# Designing a minibinder against an MmcQ-like protein

The target is an MmcQ-like protein from Alphaproteobacteria: MPEAKEDYPFGPDVQVFKIKDKLFAILTKRQGTHRINLKCHPEEALILREIFKDVIPGYHMNKMHWNTVILNNSIPDEEIKRMIDRSYCLVVKKLKKKIREVLEIKHGHKKVFNSFSSPWV

The starting design is an 80-residue minibinder: MYERVKELYARNRPKLAREFQPLFEIFQLDMDDADYPEEEKRQIMIDAAERMIADLEASGNPAYASIIAELREILAELRQ

Computed backbone of the complex, before any changes:
Amino acid sequence: MPEAKEDYPFGPDVQVFKIKDKLFAILTKRQGTHRINLKCHPEEALILREIFKDVIPGYHMNKMHWNTVILNNSIPDEEIKRMIDRSYCLVVKKLKKKIREVLEIKHGHKKVFNSFSSPWV
Amino acid sequence: MYERVKELYARNRPKLAREFQPLFEIFQLDMDDADYPEEEKRQIMIDAAERMIADLEASGNPAYASIIAELREILAELRQ
């Protein structure tokens, strides 16, 4: 993800991923299992929760806009990668136009806007 | 009300077991990042407080009694 930055603002158990200071993913570990909180289009979030039992409403976050994905190998890696990419793109889409343009110039349209054609972004 | 939950965590973080710290920290990350409408913020705070109370009560740790009591006060005010 172009210019994605990771941080551990509360120590090793909560890993935060931001693009231009906006949150798009939180990786946590609970009882030996990793969980990732991802931003999601509200309609897709409901659909994903129905399809995948390990996709649940965003833990301690806005349940309309965030899902929690339990990473226990029940969901294919490629599906998780697409969810991460959509979360990143949702956040990039809401950045100011000038900032989006700089990202596109530096990294290329395809890398920054990979999921932009998705109905869920 | 968000500032009140944030201050509650800051005061009590040293005595909270490490496994309970993410309950507050994830909430803070969302609220600090968000530009949600106030009604959405209110609902996020309600949901978070309910989960915080439930998890802390399940711990059975009497040291958390005052934290739980203050969270219940906050929850009651949010539901008005």

The site combines target strands, which carry Val16, Lys22, Leu23 and Trp66, with loops carrying Phe10, Asp13 and the stretch from Tyr59 to His65. The binder faces it with helix 2, helix 3 and the loop between them. All structures and effects on binding here are a computer model's estimates, not measurements. Each round makes one mutation in the binder and compares it with the running best, initially the starting design.

## Along binder helix 2

Round 1 concerns binder Leu23, which rests against target His60. Would Leu23Gly change how the binder holds the target? Yes, it is predicted to bind much more strongly, and this variant becomes the running best. Gly23 only grazes target Tyr59 and His60, while binder Met52 now reaches His60 and binder Tyr36 leaves target His65. Glycine usually costs a helix some stability, but removing the leucine probably lets the target loop settle closer to helix 3.

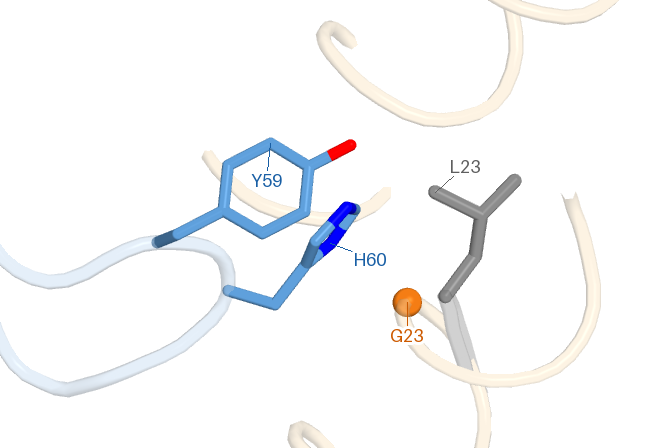
Leu23Gly beside target Tyr59 and His60, with the old side chain in gray, the new in orange and target residues in blue. Each close-up shows one of several predicted models, with close polar atoms joined by dashes; the description keeps to bonds found in a majority of the models.

Binder Gln28 only brushes target Phe10. Is the Gln28His variant a stronger binder than the running best? No, it is predicted to be far weaker. His28 has no lasting contact with the target, and losing so faint a touch does not explain so large a drop.

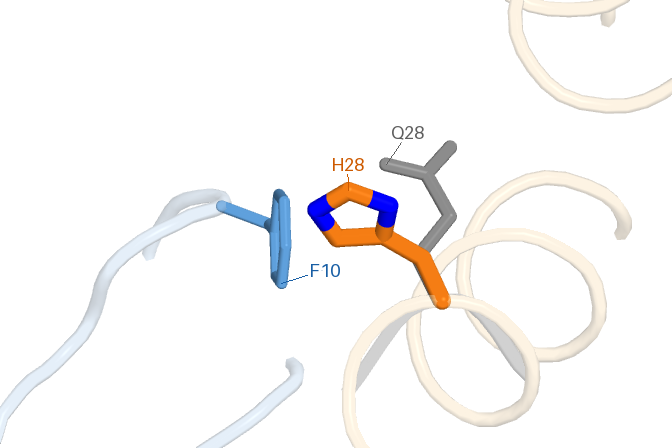
Gln28His near target Phe10.

## The binder loop and helix 3

Binder Glu40, in helix 3, hydrogen-bonds to target Asn62. How does Glu40Gln alter the interaction? The model suggests that it is diminished. Gln40 keeps the bond to Asn62, but binder Tyr36 loses its hydrogen bond to target Trp66. That loss or the missing charge may contribute, though the contacts do not settle the cause.

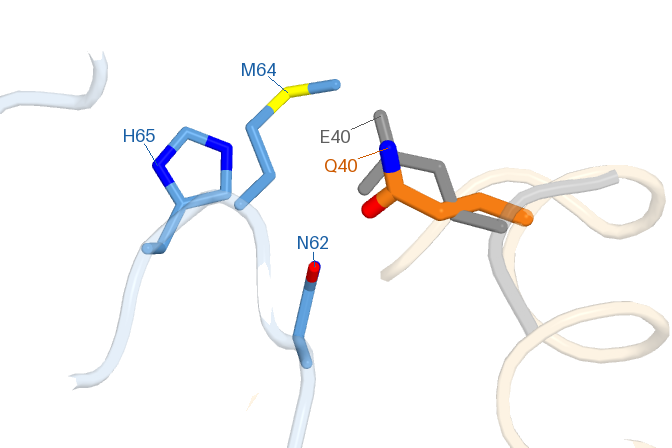
Glu40Gln with target Asn62, Met64 and His65.

Binder Tyr36, in the loop, lies against target Asn62 and hydrogen-bonds to Trp66. Is Tyr36Ile good or bad for binding? Very bad, by prediction. Ile36 touches target His65 instead, and the whole binder shifts. Its Arg13 and Arg18 engage target Phe10, while its Pro22, Glu25 and Ile26 part from target Val14, Phe10 and Ile26, respectively. Isoleucine lacks tyrosine's reach and hydroxyl, which may be what holds the binder in position.

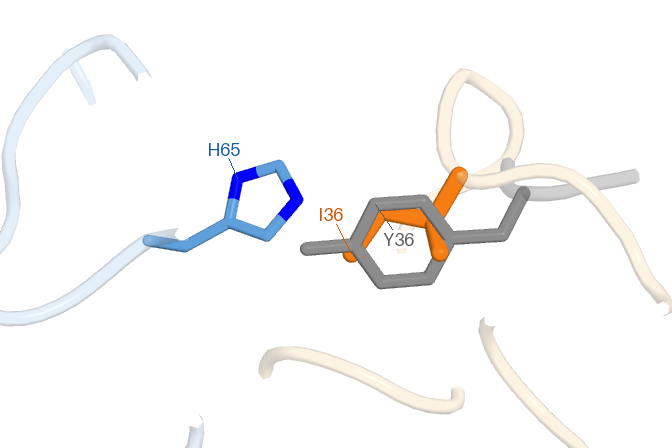
Tyr36Ile by target His65, with the old binder laid onto the new pose.

Round 5 returns to binder Glu40 and its bond to target Asn62. After Glu40Ala, does the binder bind more or less avidly? Less avidly, the model suggests. Ala40 makes no persistent target contact, and binder Tyr36 again loses its bond to target Trp66, although binder Arg13 gains one to the backbone of target Phe10. Alanine is presumably too short to stand in for glutamate.

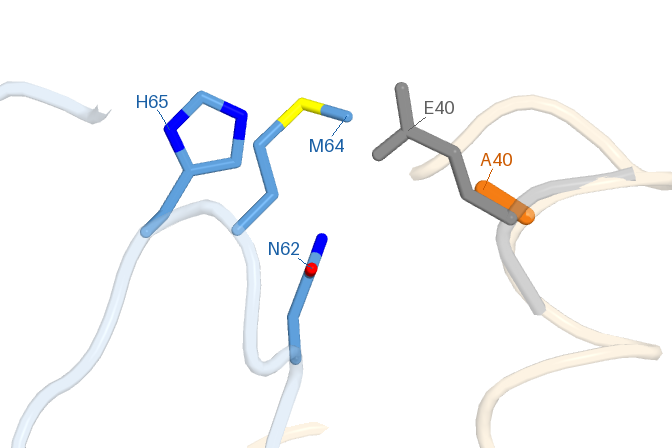
Glu40Ala with target Asn62, Met64 and His65.

Further along helix 3, binder Asp55 hydrogen-bonds to target Tyr59. Does Asp55Tyr reduce binding? Yes, the predicted reduction is large. Tyr55 still bonds to Tyr59, but binder Asp47 comes away from target Lys63, and binder Met52 from target His60. The bulky ring may prop helix 3 away from the target loop.

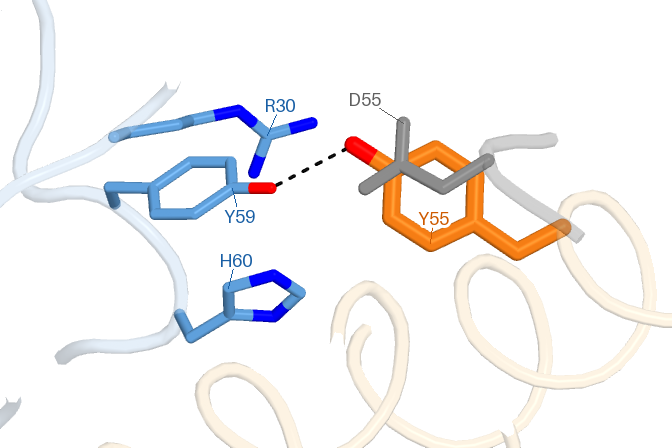
Asp55Tyr among target Arg30, Tyr59 and His60.

## Around target His60 and Met61

Binder Arg51, in helix 3, lies against target Tyr59 and His60. Would Arg51Glu make any difference to binding? Yes, binding is predicted to be stronger, and this variant is the new running best, with Gly23 retained. Glu51 keeps both contacts, hydrogen-bonds to the backbone and side chain of His60, and forms a salt bridge with target Lys63. Binder Ile26 gives up its contact with His60. The likely gain comes from replacing a positive charge near a lysine with a negative group that also accepts hydrogen bonds.

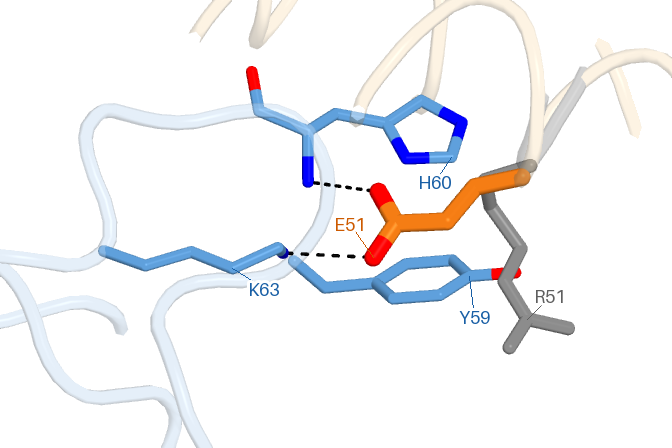
Arg51Glu with target Tyr59, His60 and Lys63.

Binder Ile26, in helix 2, nestles against target Ile26, Thr28 and Met61. Is the Ile26Thr variant a stronger binder? No, it is computed to be about equivalent, so isoleucine stays. Thr26 keeps only Met61, but binder Pro22, Glu25 and Ala48 pick up contacts with target Thr28, Val14 and His60, respectively. These may make up for the smaller, more polar side chain.

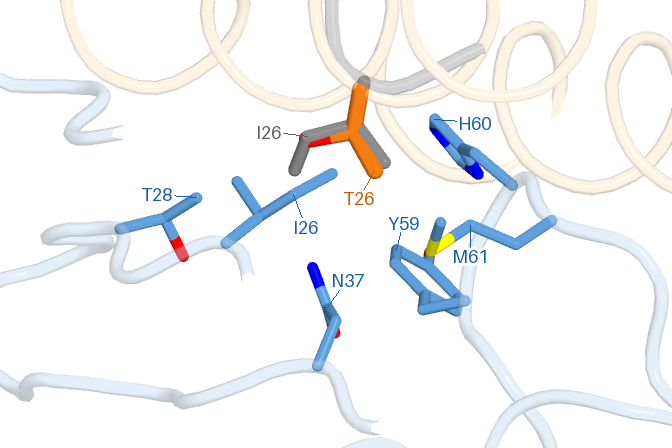
Ile26Thr among target Ile26, Thr28, Asn37, Tyr59, His60 and Met61.

## Around target Asn62 and Trp66

In round 9, binder Tyr36 still rests on target Asn62 and bonds to Trp66. What does Tyr36Asp do to the interaction? It is predicted to diminish it greatly. Asp36 hydrogen-bonds to Asn62 but not to Trp66, and binder Asp30 also loses a bond to Trp66. Binder Ile26 and Ile44 gain contacts with target His60 and Met61, respectively, without making up the loss. A short polar group apparently cannot replace one held out on a ring.

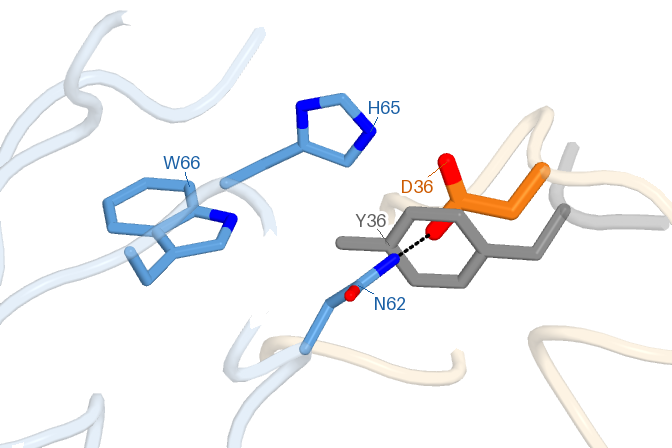
Tyr36Asp with target Asn62, His65 and Trp66.

Binder Glu40 offers target Asn62 a hydrogen bond. Is Glu40Phe good or bad for binding? Bad, according to the model. Phe40 spreads over target Asn62, Met64 and His65, and binder Tyr36 gains a bond to Asn62, but binder Asp30 and Tyr36 both lose their bonds to target Trp66. Added nonpolar contact seems a poor trade at this position.

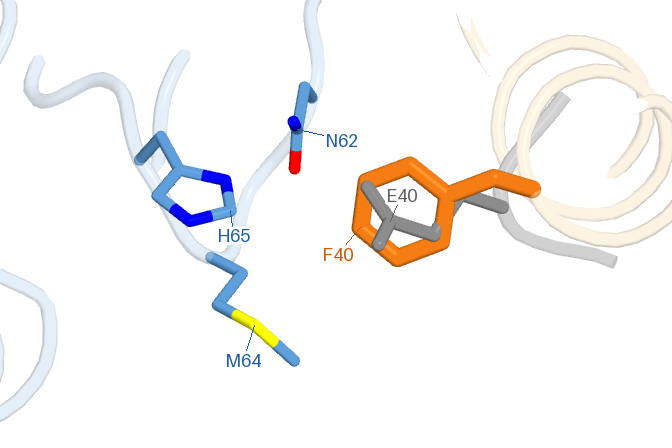
Glu40Phe with target Asn62, Met64 and His65.

The same binder glutamate, bonded to target Asn62, can also have its charge reversed. After Glu40Arg, is binding more or less avid? Apparently neither: predicted binding is about unchanged, and Glu40 is kept. Arg40 lies against target Asn62 and Met64, and both bonds to target Trp66 disappear, just as with phenylalanine. Those losses alone therefore cannot explain the results at position 40. A long, charged side chain of either sign may suit it.

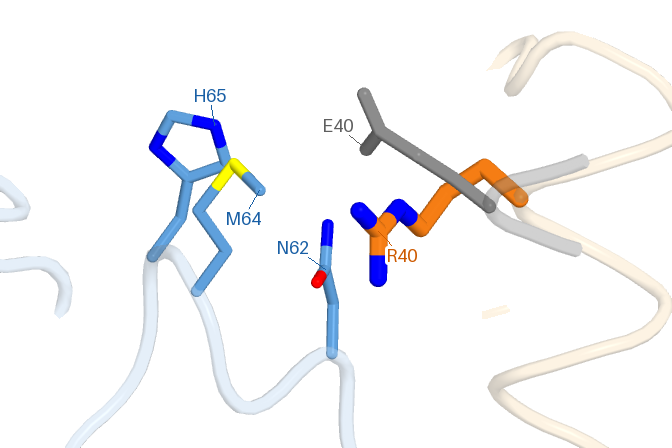
Glu40Arg with target Asn62, Met64 and His65.

Binder Asp30, in helix 2, touches target Met61 and hydrogen-bonds to Trp66 and the backbone of Asn62. Does Asp30Ser reduce binding? Yes, sharply, in the prediction. Ser30 keeps only the Met61 contact. Binder Met52 leaves target His60, while binder Glu25 reaches target Val14 and binder Ile26 reaches target Tyr59 and His60. Serine's short hydroxyl probably cannot bridge two partners as the carboxylate does.

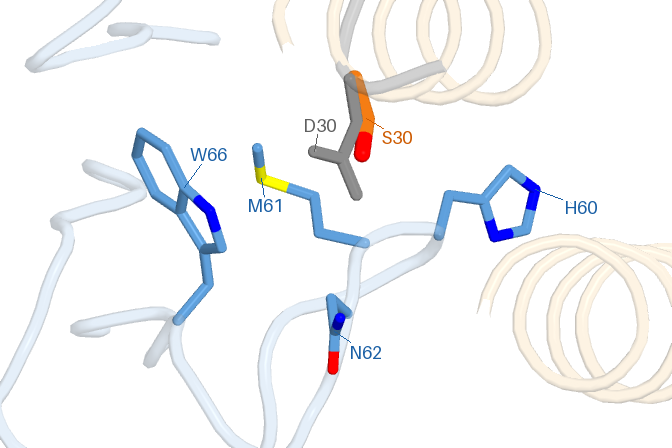
Asp30Ser with target His60, Met61, Asn62 and Trp66.

Binder Ile44, in helix 3, sits against target Asn62. Would Ile44Thr change the binder's hold on the target? No, the modelled binding is essentially the same, and the mutation is not carried forward. Thr44 touches both Met61 and Asn62. Binder Tyr36 and Glu40 gain contacts with target His65, while binder Glu51 loses its bond to the side chain of target His60. Threonine's similar branched shape may be enough here.

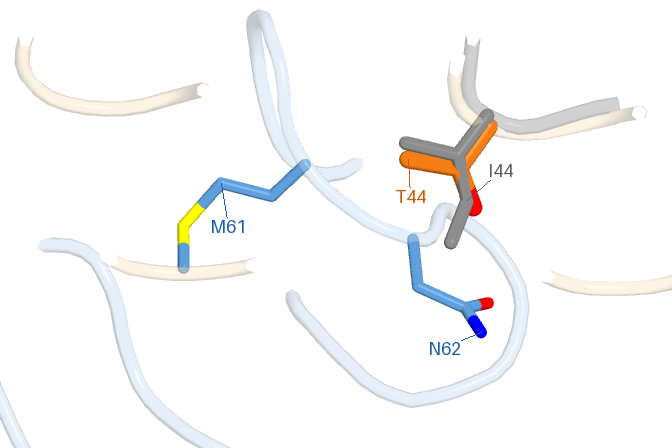
Ile44Thr beside target Met61 and Asn62.

Round 14 removes just the hydroxyl from binder Tyr36, the residue that rests on target Asn62 and bonds to Trp66. Is the Tyr36Phe variant a stronger binder? No, it is predicted to be much weaker. Phe36 still rests on Asn62 but cannot make the bond to Trp66, and a new salt bridge from binder Asp33 to target Lys39 does not compensate. Taken with the isoleucine and aspartate variants, this suggests that the position needs both ring and hydroxyl.

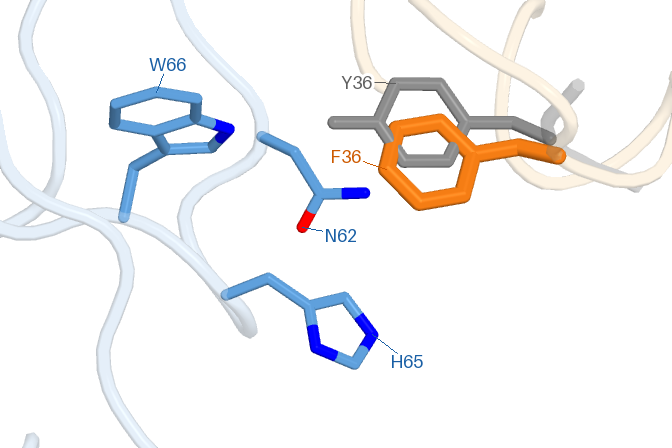
Tyr36Phe with target Asn62, His65 and Trp66.

## The target's Lys22 strand and His60 loop

Binder Asp33, in helix 2, bonds through its own backbone to target Lys22. It also touches target Leu23 and hydrogen-bonds to that residue's backbone. How does Asp33Tyr affect the interaction? The model expects it to weaken. Tyr33 lies against target Lys18, Asp21 and Leu23 but makes neither hydrogen bond, and binder Glu51 loses its packing and side-chain bond with target His60. The ring probably fits poorly where a small carboxylate meets the strand's backbone.

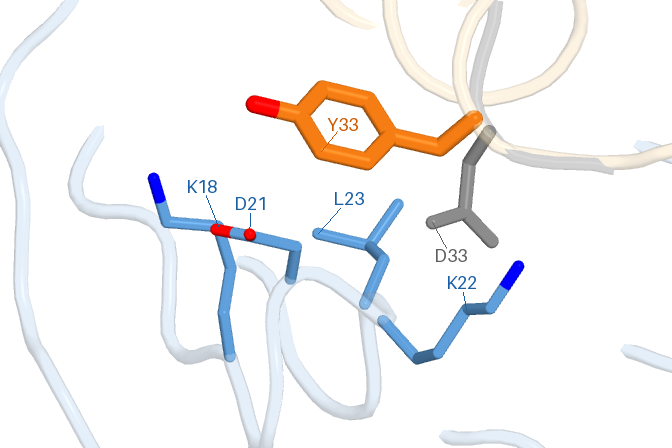
Asp33Tyr among target Lys18, Asp21, Lys22 and Leu23.

A subtler change to binder Asp33, the partner of target Lys22 and Leu23, keeps its charge. Is Asp33Glu good or bad for binding? The prediction is unfavorable. Glu33 retains the bond to the Leu23 backbone and adds a salt bridge with target Lys18, but loses the Lys22 bond and the packing on Leu23. Length seems to matter as well as charge, with one extra carbon spoiling the close fit.

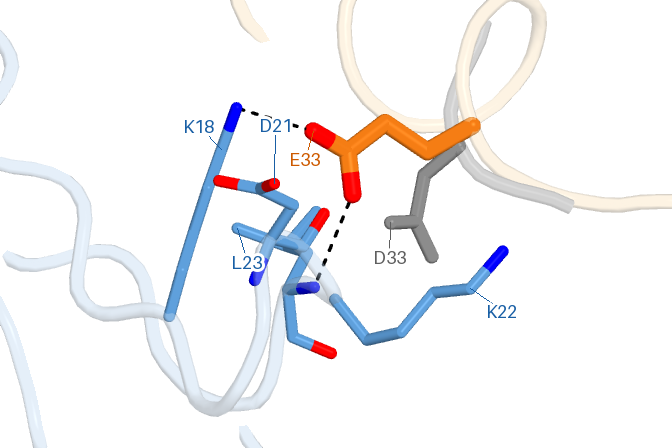
Asp33Glu among target Lys18, Asp21, Lys22 and Leu23.

Binder Glu51 touches target Tyr59 and His60, hydrogen-bonds to His60 and pairs with Lys63. After Glu51Gln, does the binder bind more or less avidly? Less avidly, by the model's estimate. Gln51 keeps the packing but loses the hydrogen bonds and salt bridge. Binder Ile26 regains target His60, and binder Asp30 loses its bond to target Trp66. Since glutamine is nearly the same shape, the negative charge is the likely reason glutamate outdoes both it and arginine.

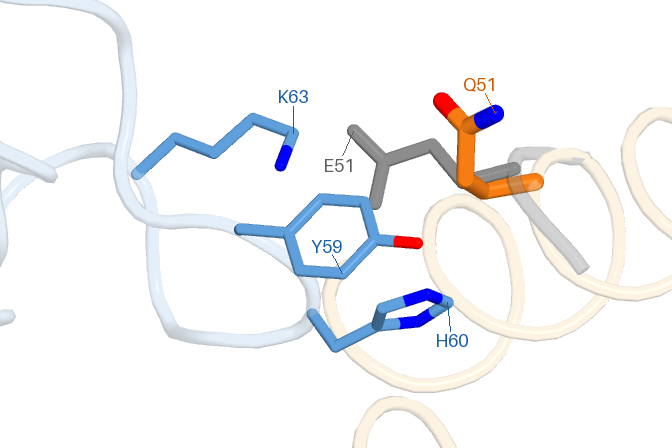
Glu51Gln with target Tyr59, His60 and Lys63.

Round 18 revisits binder Asp33, bonded to target Lys22 and Leu23. Does Asp33Trp reduce binding? Yes, predicted binding falls a long way. Trp33 finds no stable contact with the target. Binder Met31, Asp32 and Ala48 pick up target Lys22, Lys39 and His60, respectively. However, the two chains' Ile26 residues separate, and the hydrogen bonds from binder Asp30 to target Asn62 and from binder Tyr36 to target Trp66 break. The indole is probably too large for this spot and unsettles its neighbors.

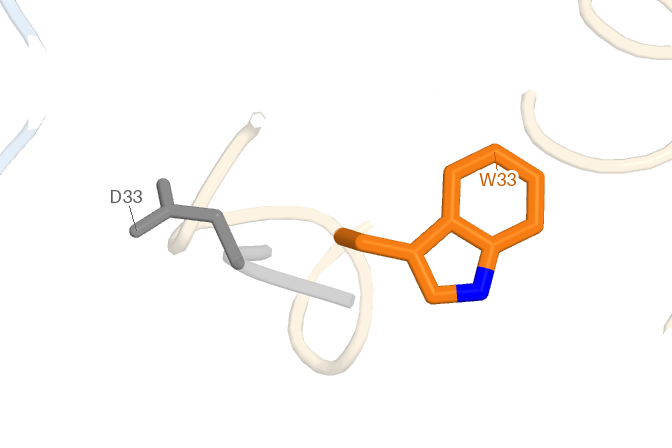
Asp33Trp, with the old binder laid onto the new pose and no target residue near enough to be drawn.

## What this target wants from a binder

The best design overall carries Leu23Gly and Arg51Glu. It is predicted to bind far more strongly than the start, and its modelled interface is a confident one.

Its sequence is: MYERVKELYARNRPKLAREFQPGFEIFQLDMDDADYPEEEKRQIMIDAAEEMIADLEASGNPAYASIIAELREILAELRQ

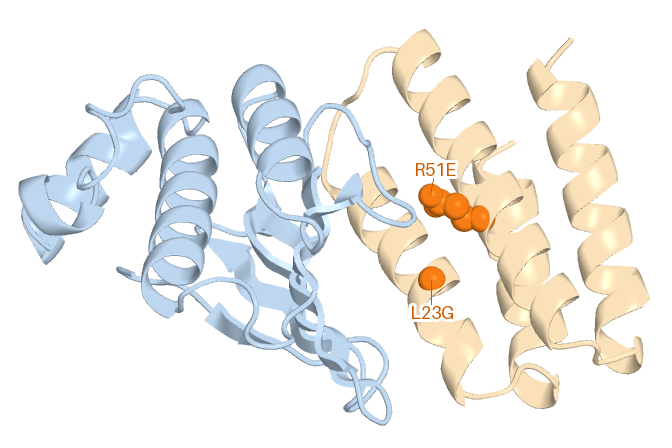
The whole final complex, with the target in pale blue, the binder in pale orange and the side chains that differ from the start as orange spheres.

The predictions favor precisely placed polar groups on the binder. Asp30 reaches target Trp66 and the Asn62 backbone, Tyr36 offers its hydroxyl to Trp66, and the short Asp33 fits against target Lys22 and Leu23. On helix 3, they favor negatively charged Glu51 facing target His60 and Lys63, and compact Asp55 at target Tyr59. At binder position 23, glycine is preferred to leucine, probably because it leaves room for the His60 loop.

Binder Pro22, Glu25, Ile26 and Leu29 cover a largely nonpolar target patch of Phe10, Val14, Val16, Ile26 and Met61, and binder Arg18 pairs with target Asp13. Of these binder positions, only 26 has been varied. It accepts threonine, as does position 44, while position 40 does about equally well with glutamate or arginine.

The predictions argue against aromatic bulk at binder positions 33, 40 and 55, histidine at 28, serine at 30, and glutamine or alanine at 40. They also disfavor lengthening Asp33, neutralizing Glu51 or removing the hydroxyl of Tyr36. On this target, a new contact seldom appears to repay the loss of a well-placed hydrogen bond.